Mutations in a minibinder against an SHSP domain-containing protein

The target is an SHSP domain-containing protein from Actinomycetota.

Target sequence: MEKRRDFEHAAEEIEQLFADLWQVFPFSRTLRRGYRPQVDVYRSEDPPMLTVQIELPGVDPDDVQLIASSQALLIAGERRRPRDGGHYQQMEIDYGPFQRQITLAEDIDPEEATATYDRGTLTVRLPIAPRPAPRESVSITVTMS

Starting binder sequence: SELDRVIDEYMRTYRAFLRYLRTGEYPALVFENGELVRRRLRGPISEPILPFFEPEFKRLLRRIRELEREEAQ

Co-folded model of the target and the binder:
């Protein structure tokens, strides 16, 4: 009962917090004009692993961020257009910020995730885990850096 | 029980998110010398973080409500 009450209070707080945040931070509109990377996800054995391959041609790895949970991977960054001072005859290559959130079919261990970037492909390796370890509770405080 | 397990997962996600809000630090993989390495990044709430957490909370809540209905029957 007490655990369920704590959960219900947390769930209410989270729903309200995101409702408030989206009024201030309407995130999705700026990303519709950017680059949208193509993604493959596959499973292998020995050890059990999910592999995510993301097409990021011409992307500086320093412009890529990955955030993982037990069932999701967020890939965000920017594909920057080269600056050379010329005049375009044709402009078909997509540049700009990109963001993909990928729902994973298996529980993974985000602490053991690894990734490599080679020849325009980012490869993220996510070991599959049966469940996350228990954690302690924390207080909410908004922090600015 | 399965319900308790999923509630524990929700509370772990909630605590991780609150920690991010409090500290401005979040676990991320960044490139260093051509390889992706794990770092704690600092900064205000960023646009990529919000769309990451909200779907996770919604998924877990939906699962919890499904399990609660099963227990009531």
């Amino acid at each position: 009962m007490e655990k369920r009450r704590d959960f219900e209070h947390a769930a209410e707080e989270i729903e309200q917090l995101f409702a408030d945040l989206w009024q201030v931070f309407p995130f999705s509109r700026t990303l519709r004009r950017g680059y949208r990377p193509q993604v493959d996800v596959y499973r292998s054995e020995d050890p059990p692993m999910l592999t995510v391959q993301i097409e990021l041609p011409g992307v500086d790895p320093d412009d890529v961020q990955l955030i993982a949970s037990s069932q999701a991977l967020l890939i965000a960054g920017e594909r920057r257009r080269p600056r050379d001072g010329g005049h375009y005859q044709q402009m078909e290559i997509d540049y700009g910020p990109f963001q993909r959130q990928i729902t994973l079919a298996e529980d993974i261990d985000p602490e053991e995730a690894t990734a490599t970037y080679d020849r325009g492909t980012l490869t993220v390796r996510l070991p599959i885990a049966p469940r996350p370890a228990p954690r302690e509770s924390v207080s909410i405080t908004v922090t600015m850096s | 029980s399965e319900l308790d397990r999923v509630i524990d997962e929700y509370m772990r996600t909630y605590r991780a998110f609150l920690r991010y809000l409090r500290t401005g630090e979040y676990p991320a993989l960044v490139f260093e010398n051509g390889e992706l390495v794990r770092r704690r990044l600092r900064g205000p709430i960023s646009e990529p973080i919000l769309p990451f957490f909200e779907p996770e909370f919604k998924r877990l809540l939906r699962r919890i409500r499904e399990l609660e209905r099963e227990e009531a029957q």

All structures and binding effects here are computed predictions that only experiments could confirm.

The first mutant is p.Tyr14Arg, in binder helix 1, where the tyrosine lies against target Ala10, Glu13 and Ile14 and hydrogen-bonds to the glutamate. Predicted binding is essentially unchanged, so the starting design remains the parent. Arginine still reaches Ala10 and Ile14 and forms a salt bridge with Glu13, probably an even trade of polar interactions.

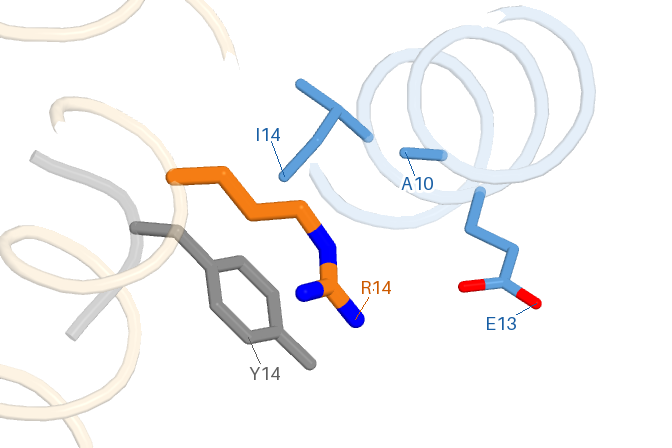
p.Tyr14Arg, with the old side chain in gray, the new one in orange, and target Ala10, Glu13 and Ile14 in blue. Dashes in these pictures mark polar contacts in a single prediction; the text counts only contacts that most of the models share.

Further along helix 1, p.Arg22Gln replaces an arginine with no stable partner on the target. The mutant is predicted to bind much like the parent and is not kept. Glutamine finds no partner either, which likely explains the indifference.

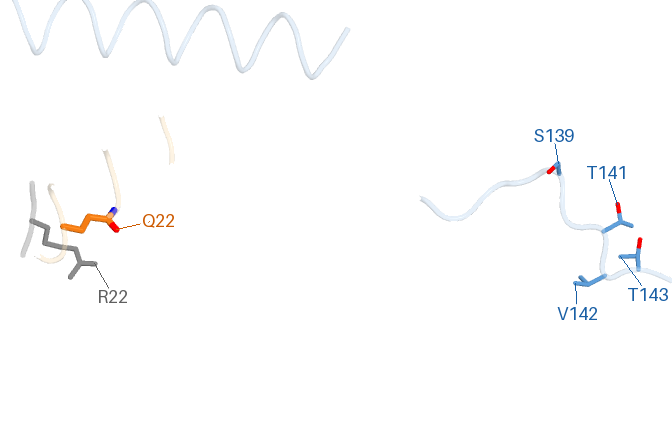
p.Arg22Gln, shown with target Ser139, Thr141, Val142 and Thr143.

Next, p.Leu29Glu comes with p.Arg59His. Binder Leu29, in strand 1, shares a backbone hydrogen bond with target Leu66, while Arg59, in binder helix 2, rests against and hydrogen-bonds to target Gln71. Predicted binding hardly moves, and the parent stays. The binder shifts, leaving Glu29 grazing target Glu111 and His59 without a lasting contact, so neither original interaction appears essential here.

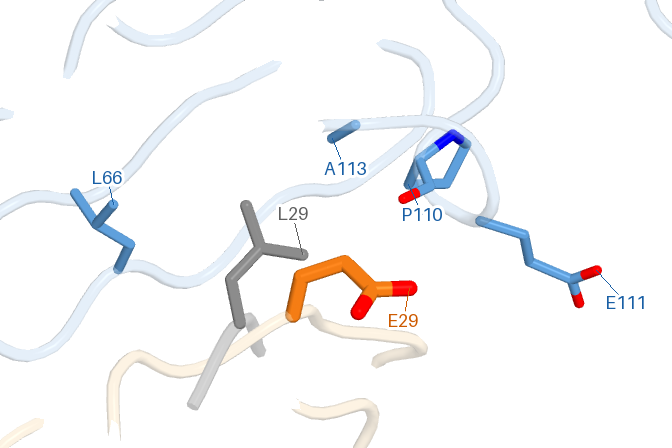
p.Leu29Glu, shown with target Leu66, Pro110, Glu111 and Ala113.

On its own, p.Leu29Val alters the same leucine, whose backbone pairs with target Leu66. Again there is little difference in predicted binding, and the mutation is dropped. Valine makes no steady contact, the binder repositions, and its Arg59 stops packing against target Gln71. The contacts do not show what offsets these losses.

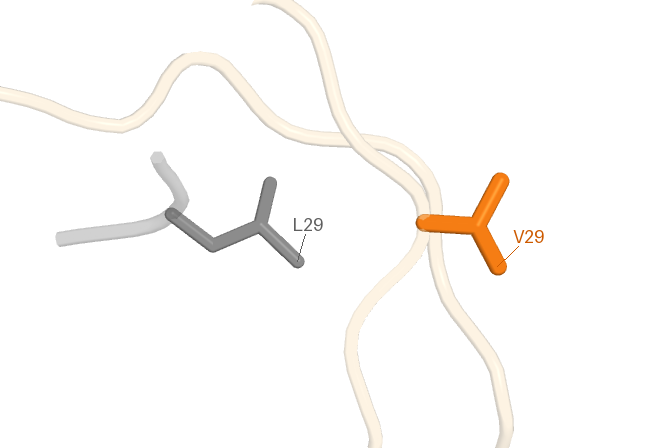
p.Leu29Val, with the old binder superimposed on the new pose and no target residue near enough to draw.

In helix 2, p.Glu47Val is paired with p.Pro55Phe. The glutamate lies against target Phe27, and the proline only brushes target Gln101. Predicted binding is much stronger, and this mutant becomes the parent. Phe55 packs against target Ala72 and Thr103, whereas Val47 just reaches target Ala76. As the binder resettles, its Phe52 gains target Gln101, its Glu56 meets Ser69 and its Arg59 hydrogen-bonds to Ser70, although its Pro48 leaves Ala76. An aromatic ring plausibly covers the target's strands better than proline, and valine may suit nonpolar surroundings better than a carboxylate, but neither mutation can be credited alone.

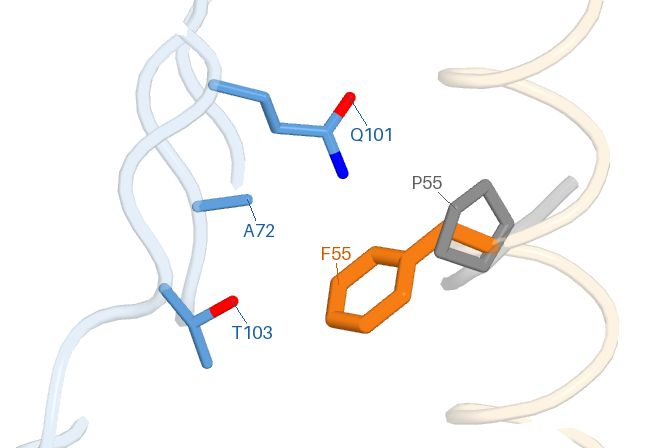
p.Pro55Phe, shown with target Ala72, Gln101 and Thr103.

On this parent, p.Pro51Arg replaces a helix 2 proline that makes only glancing contact with target Trp22. The result is far stronger predicted binding, and the mutation is carried forward. Arg51 lies against Trp22, binder Leu50 also picks up that ring, and binder Phe52 gains target Ala68. The long arginine side chain suits a tryptophan face, and removing proline may also let the helix seat better.

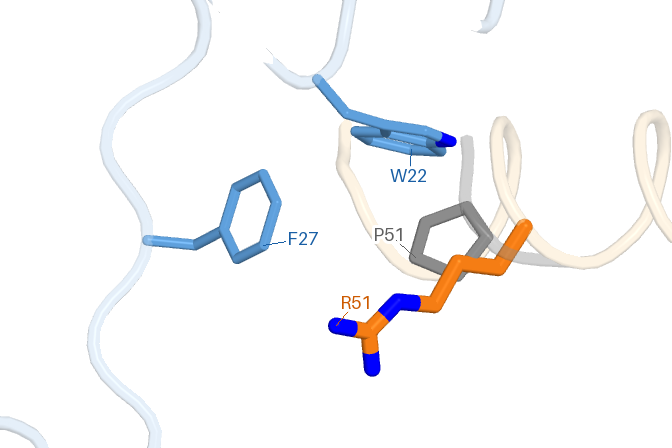
p.Pro51Arg, shown with target Trp22 and Phe27.

The mutation p.Arg51Lys then exchanges that arginine on target Trp22 for another long, positive residue. Predicted binding holds about level, and arginine is retained. Lysine keeps the Trp22 contact, though binder Leu50 loses its own. Apparently neither the guanidinium group nor that leucine contact is required.

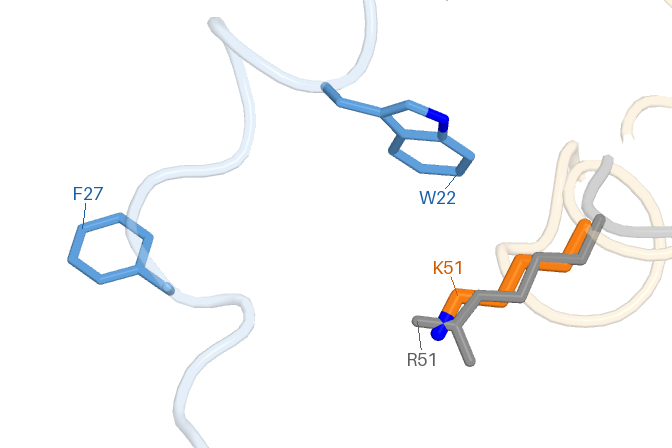
p.Arg51Lys, shown with target Trp22 and Phe27.

Near the start of helix 1, p.Asp4Glu lengthens an aspartate that forms a salt bridge with target Arg4. With predicted binding about the same, the parent stands. Glutamate holds no steady contact, while binder Val47 gains target Trp22. The bridge probably contributes little, as is common for exposed ion pairs.

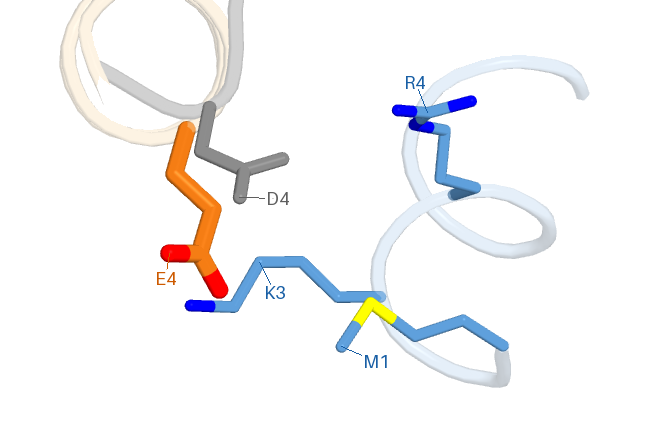
p.Asp4Glu, shown with target Met1, Lys3 and Arg4.

With p.Phe52Tyr, a hydroxyl is added to the helix 2 ring that sits among target Ile67, Ala68, Ala72, Leu74 and Gln101. Predicted binding becomes much weaker, so phenylalanine stays. Tyrosine loses both alanines, and binder Pro48 and Ile49 come away from target Leu74 and Ile67, respectively. The likely reason is that this snug, largely nonpolar site cannot take a hydroxyl without displacing the ring and its neighbours.

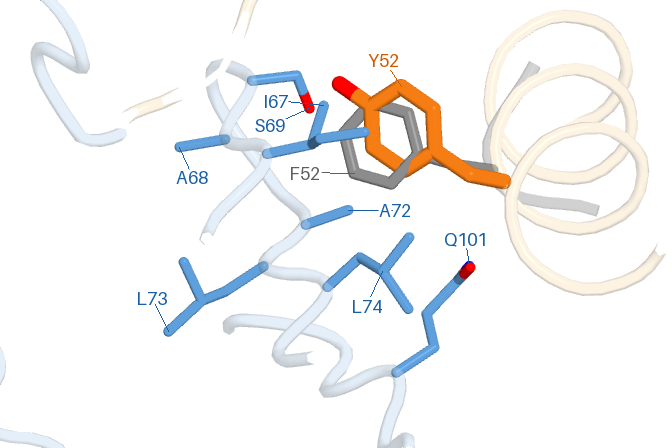
p.Phe52Tyr, shown with target residues including Ile67, Ala68, Ala72, Leu74 and Gln101.

In strand 1, p.Val30Phe enlarges a valine that touches target Gln65. This mutant is predicted to bind far more weakly and is set aside. Phe30 has no stable contact, binder Tyr26 loses its packing and hydrogen bond with Gln65, and binder Pro48 leaves target Leu74, although a backbone hydrogen bond appears between binder Arg51 and target Gln101. A compact, beta-branched residue probably fits this strand position where a large ring cannot.

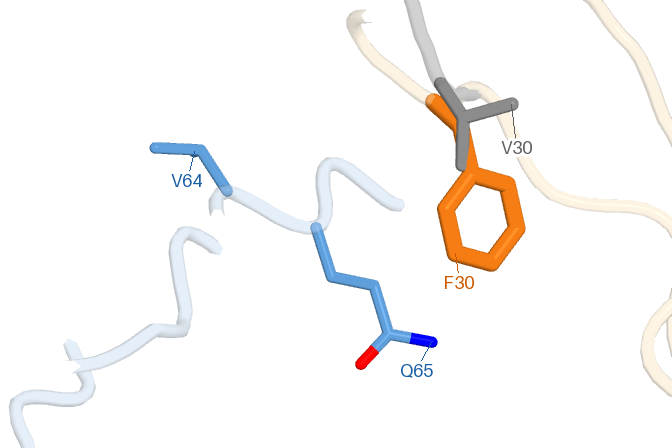
p.Val30Phe, shown with target Val64 and Gln65.

Toward the end of helix 2, p.Ile64Val and p.Arg65Ile change an isoleucine resting on target Phe7 and an arginine salt-bridged to target Glu8. No clear change in predicted binding follows, and neither is kept. Valine still meets Phe7, but Ile65 has no partner, and binder Ile7 and Leu61 lose target Arg4 and Phe7, respectively. Binder Glu68 also no longer sits near Glu8, and relief of that repulsion may balance the losses.

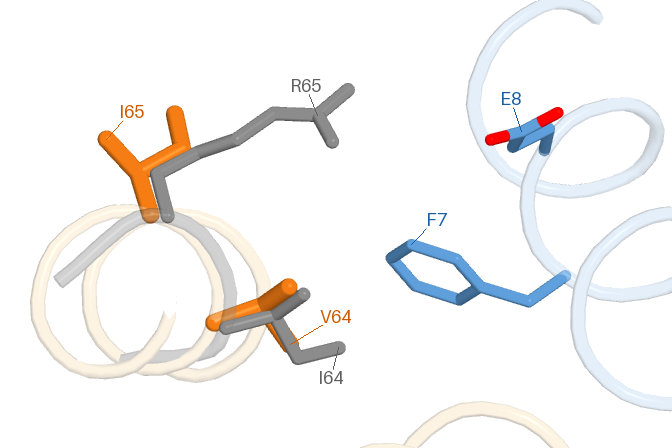
p.Ile64Val and p.Arg65Ile, shown with target Phe7 and Glu8.

Back in helix 1, p.Tyr10Trp replaces a ring lying across target Phe7, Ala10 and Ala11. Predicted binding is comparable to that of the parent, which is retained. Tryptophan keeps those contacts and adds target Ile14, but binder Met11 loses target Asp6 and Ala10, binder Leu50 loses target Trp22, and binder Arg51 approaches the like-charged target Arg29. The larger ring seems to redistribute packing without a net gain.

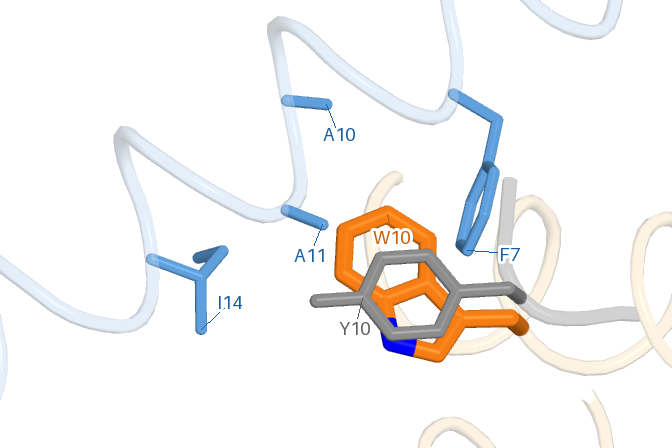
p.Tyr10Trp, shown with target Phe7, Ala10, Ala11 and Ile14.

Another mutant combines p.Arg51Pro with p.Phe55Trp in helix 2, where the arginine contacts target Trp22 and the phenylalanine covers target Ala72 and Thr103. Predicted binding is much weaker, and the pair is discarded. Pro51 still touches Trp22, and Trp55 keeps both partners while adding target Gln101. Elsewhere, binder Arg38 and Arg40 gain contacts, but binder Tyr26, Leu50 and Phe52 lose target Gln65, Trp22 and Ala68, respectively. The returning proline is a reasonable suspect, given the earlier effect of removing it, but tryptophan's share is unknown.

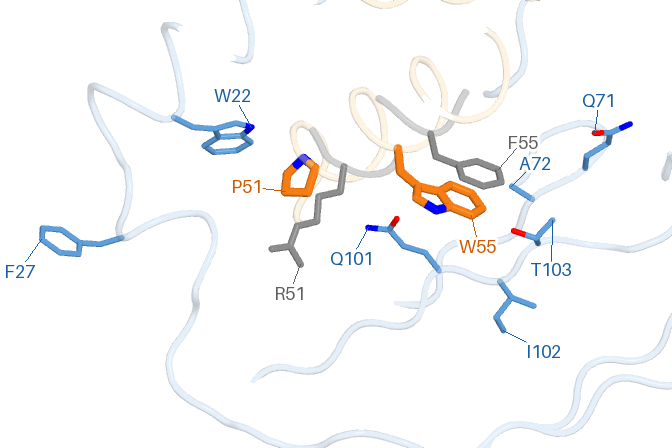
p.Arg51Pro and p.Phe55Trp, shown with target residues including Trp22, Ala72, Gln101 and Thr103.

The mutations p.Ile7Gln and p.Leu50Phe involve both binder helices. Ile7 contacts target Lys3, Arg4 and Phe7, and Leu50 nestles among target Leu21, Trp22 and Phe25. Together they weaken predicted binding, leaving the parent in place. Gln7 keeps only Phe7 and Phe50 only Leu21, though binder Glu9 and Leu61 gain target Ser70 and Glu15, respectively. Either added polarity at position 7 or a poorly fitting ring at 50 could be responsible.

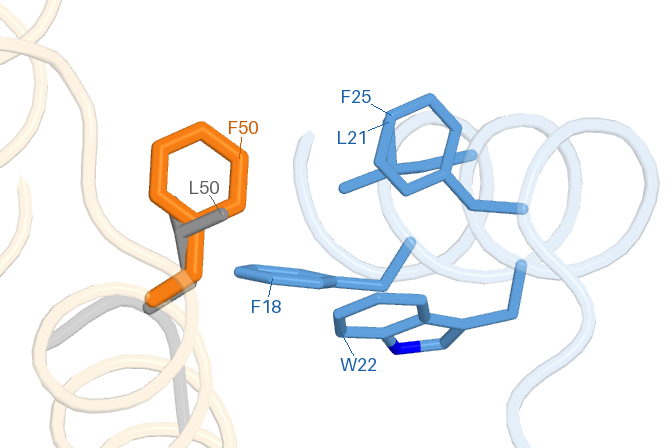
p.Leu50Phe, shown with target Phe18, Leu21, Trp22 and Phe25.

Then p.Leu29Val returns alongside p.Phe52Val. In this parent, Leu29 packs against target Leu66 and Ile140 besides making its backbone bond, and Phe52 occupies its site around target Ile67 and Leu74. Much weaker predicted binding results, and neither mutation is adopted. Val29 only skims the target, Val52 holds Ile67 and Leu74 but misses target Ala68, Ala72 and Gln101, and binder Tyr26 lets go of target Gln65 and Ile67. Valine probably underfills the Phe52 site, although p.Leu29Val was neutral only in a different parent and may contribute here.

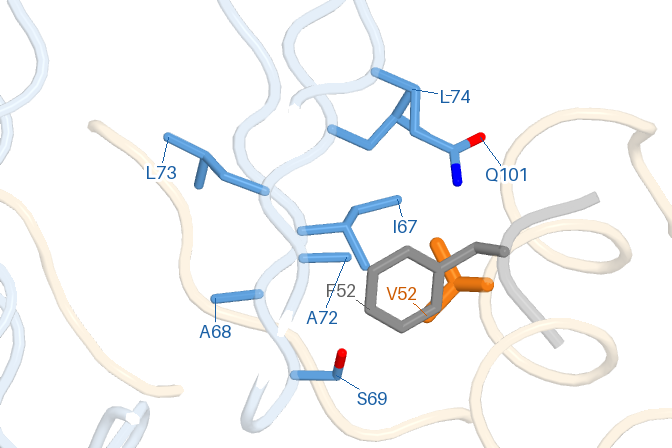
p.Phe52Val, shown with target residues including Ile67, Ala68, Ala72, Leu74 and Gln101.

The pair p.Arg12His and p.Glu56Leu replaces a helix 1 arginine touching target Glu136 and a helix 2 glutamate hydrogen-bonded to target Ser69. Binding is predicted to be weaker, so the parent stays. His12 has no steady partner, and Leu56 touches Ser69 without the hydrogen bond. Binder Glu9, Arg38 and Arg59 gain hydrogen bonds, while binder Leu41, Pro48 and Phe52 lose some packing on the target's strands. Losing either original polar partnership could explain the decline.

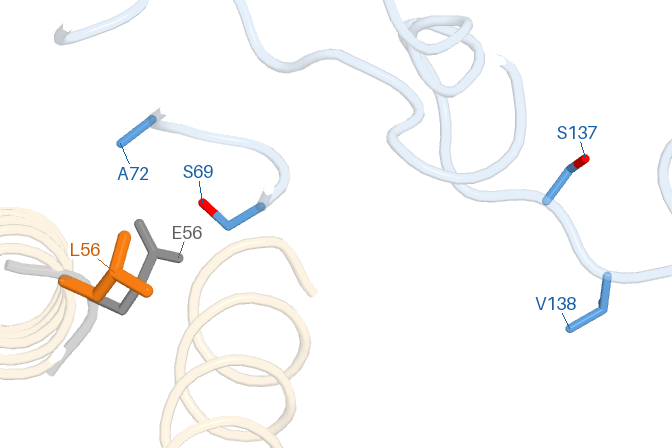
p.Glu56Leu, shown with target Ser69, Ala72, Ser137 and Val138.

The best design overall carries p.Glu47Val, p.Pro51Arg and p.Pro55Phe. Its predicted binding is much stronger than that of the starting design, and its interface is modelled with confidence.

Final binder sequence: SELDRVIDEYMRTYRAFLRYLRTGEYPALVFENGELVRRRLRGPISVPILRFFEFEFKRLLRRIRELEREEAQ

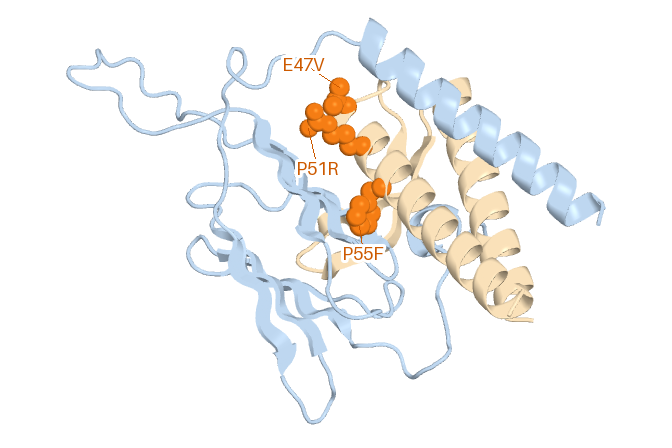
The final complex, with the target in pale blue, the binder in pale orange and the side chains changed from the start as orange spheres.

The predictions favor a binder whose helix 2 fits closely against both the target's strands and the patch around target Trp22. Binder position 52 wants phenylalanine, with tyrosine and probably valine to be avoided. Position 51 prefers arginine or lysine over proline, and Val47 with Phe55 is favored as a pair. In strand 1, position 30 suits a compact valine rather than a bulky ring beside target Gln65.

With less certainty, since they changed only in pairs, the predictions favor keeping the binder's aliphatic Ile7 and Leu50 and its polar Arg12 and Glu56. Facing the target's first helix, binder position 10 accepts tyrosine or tryptophan, and position 14 tyrosine or arginine. The salt bridges from binder positions 4 and 65 look dispensable, so well-fitted, mostly nonpolar packing appears to matter more to predicted binding than peripheral charge pairs.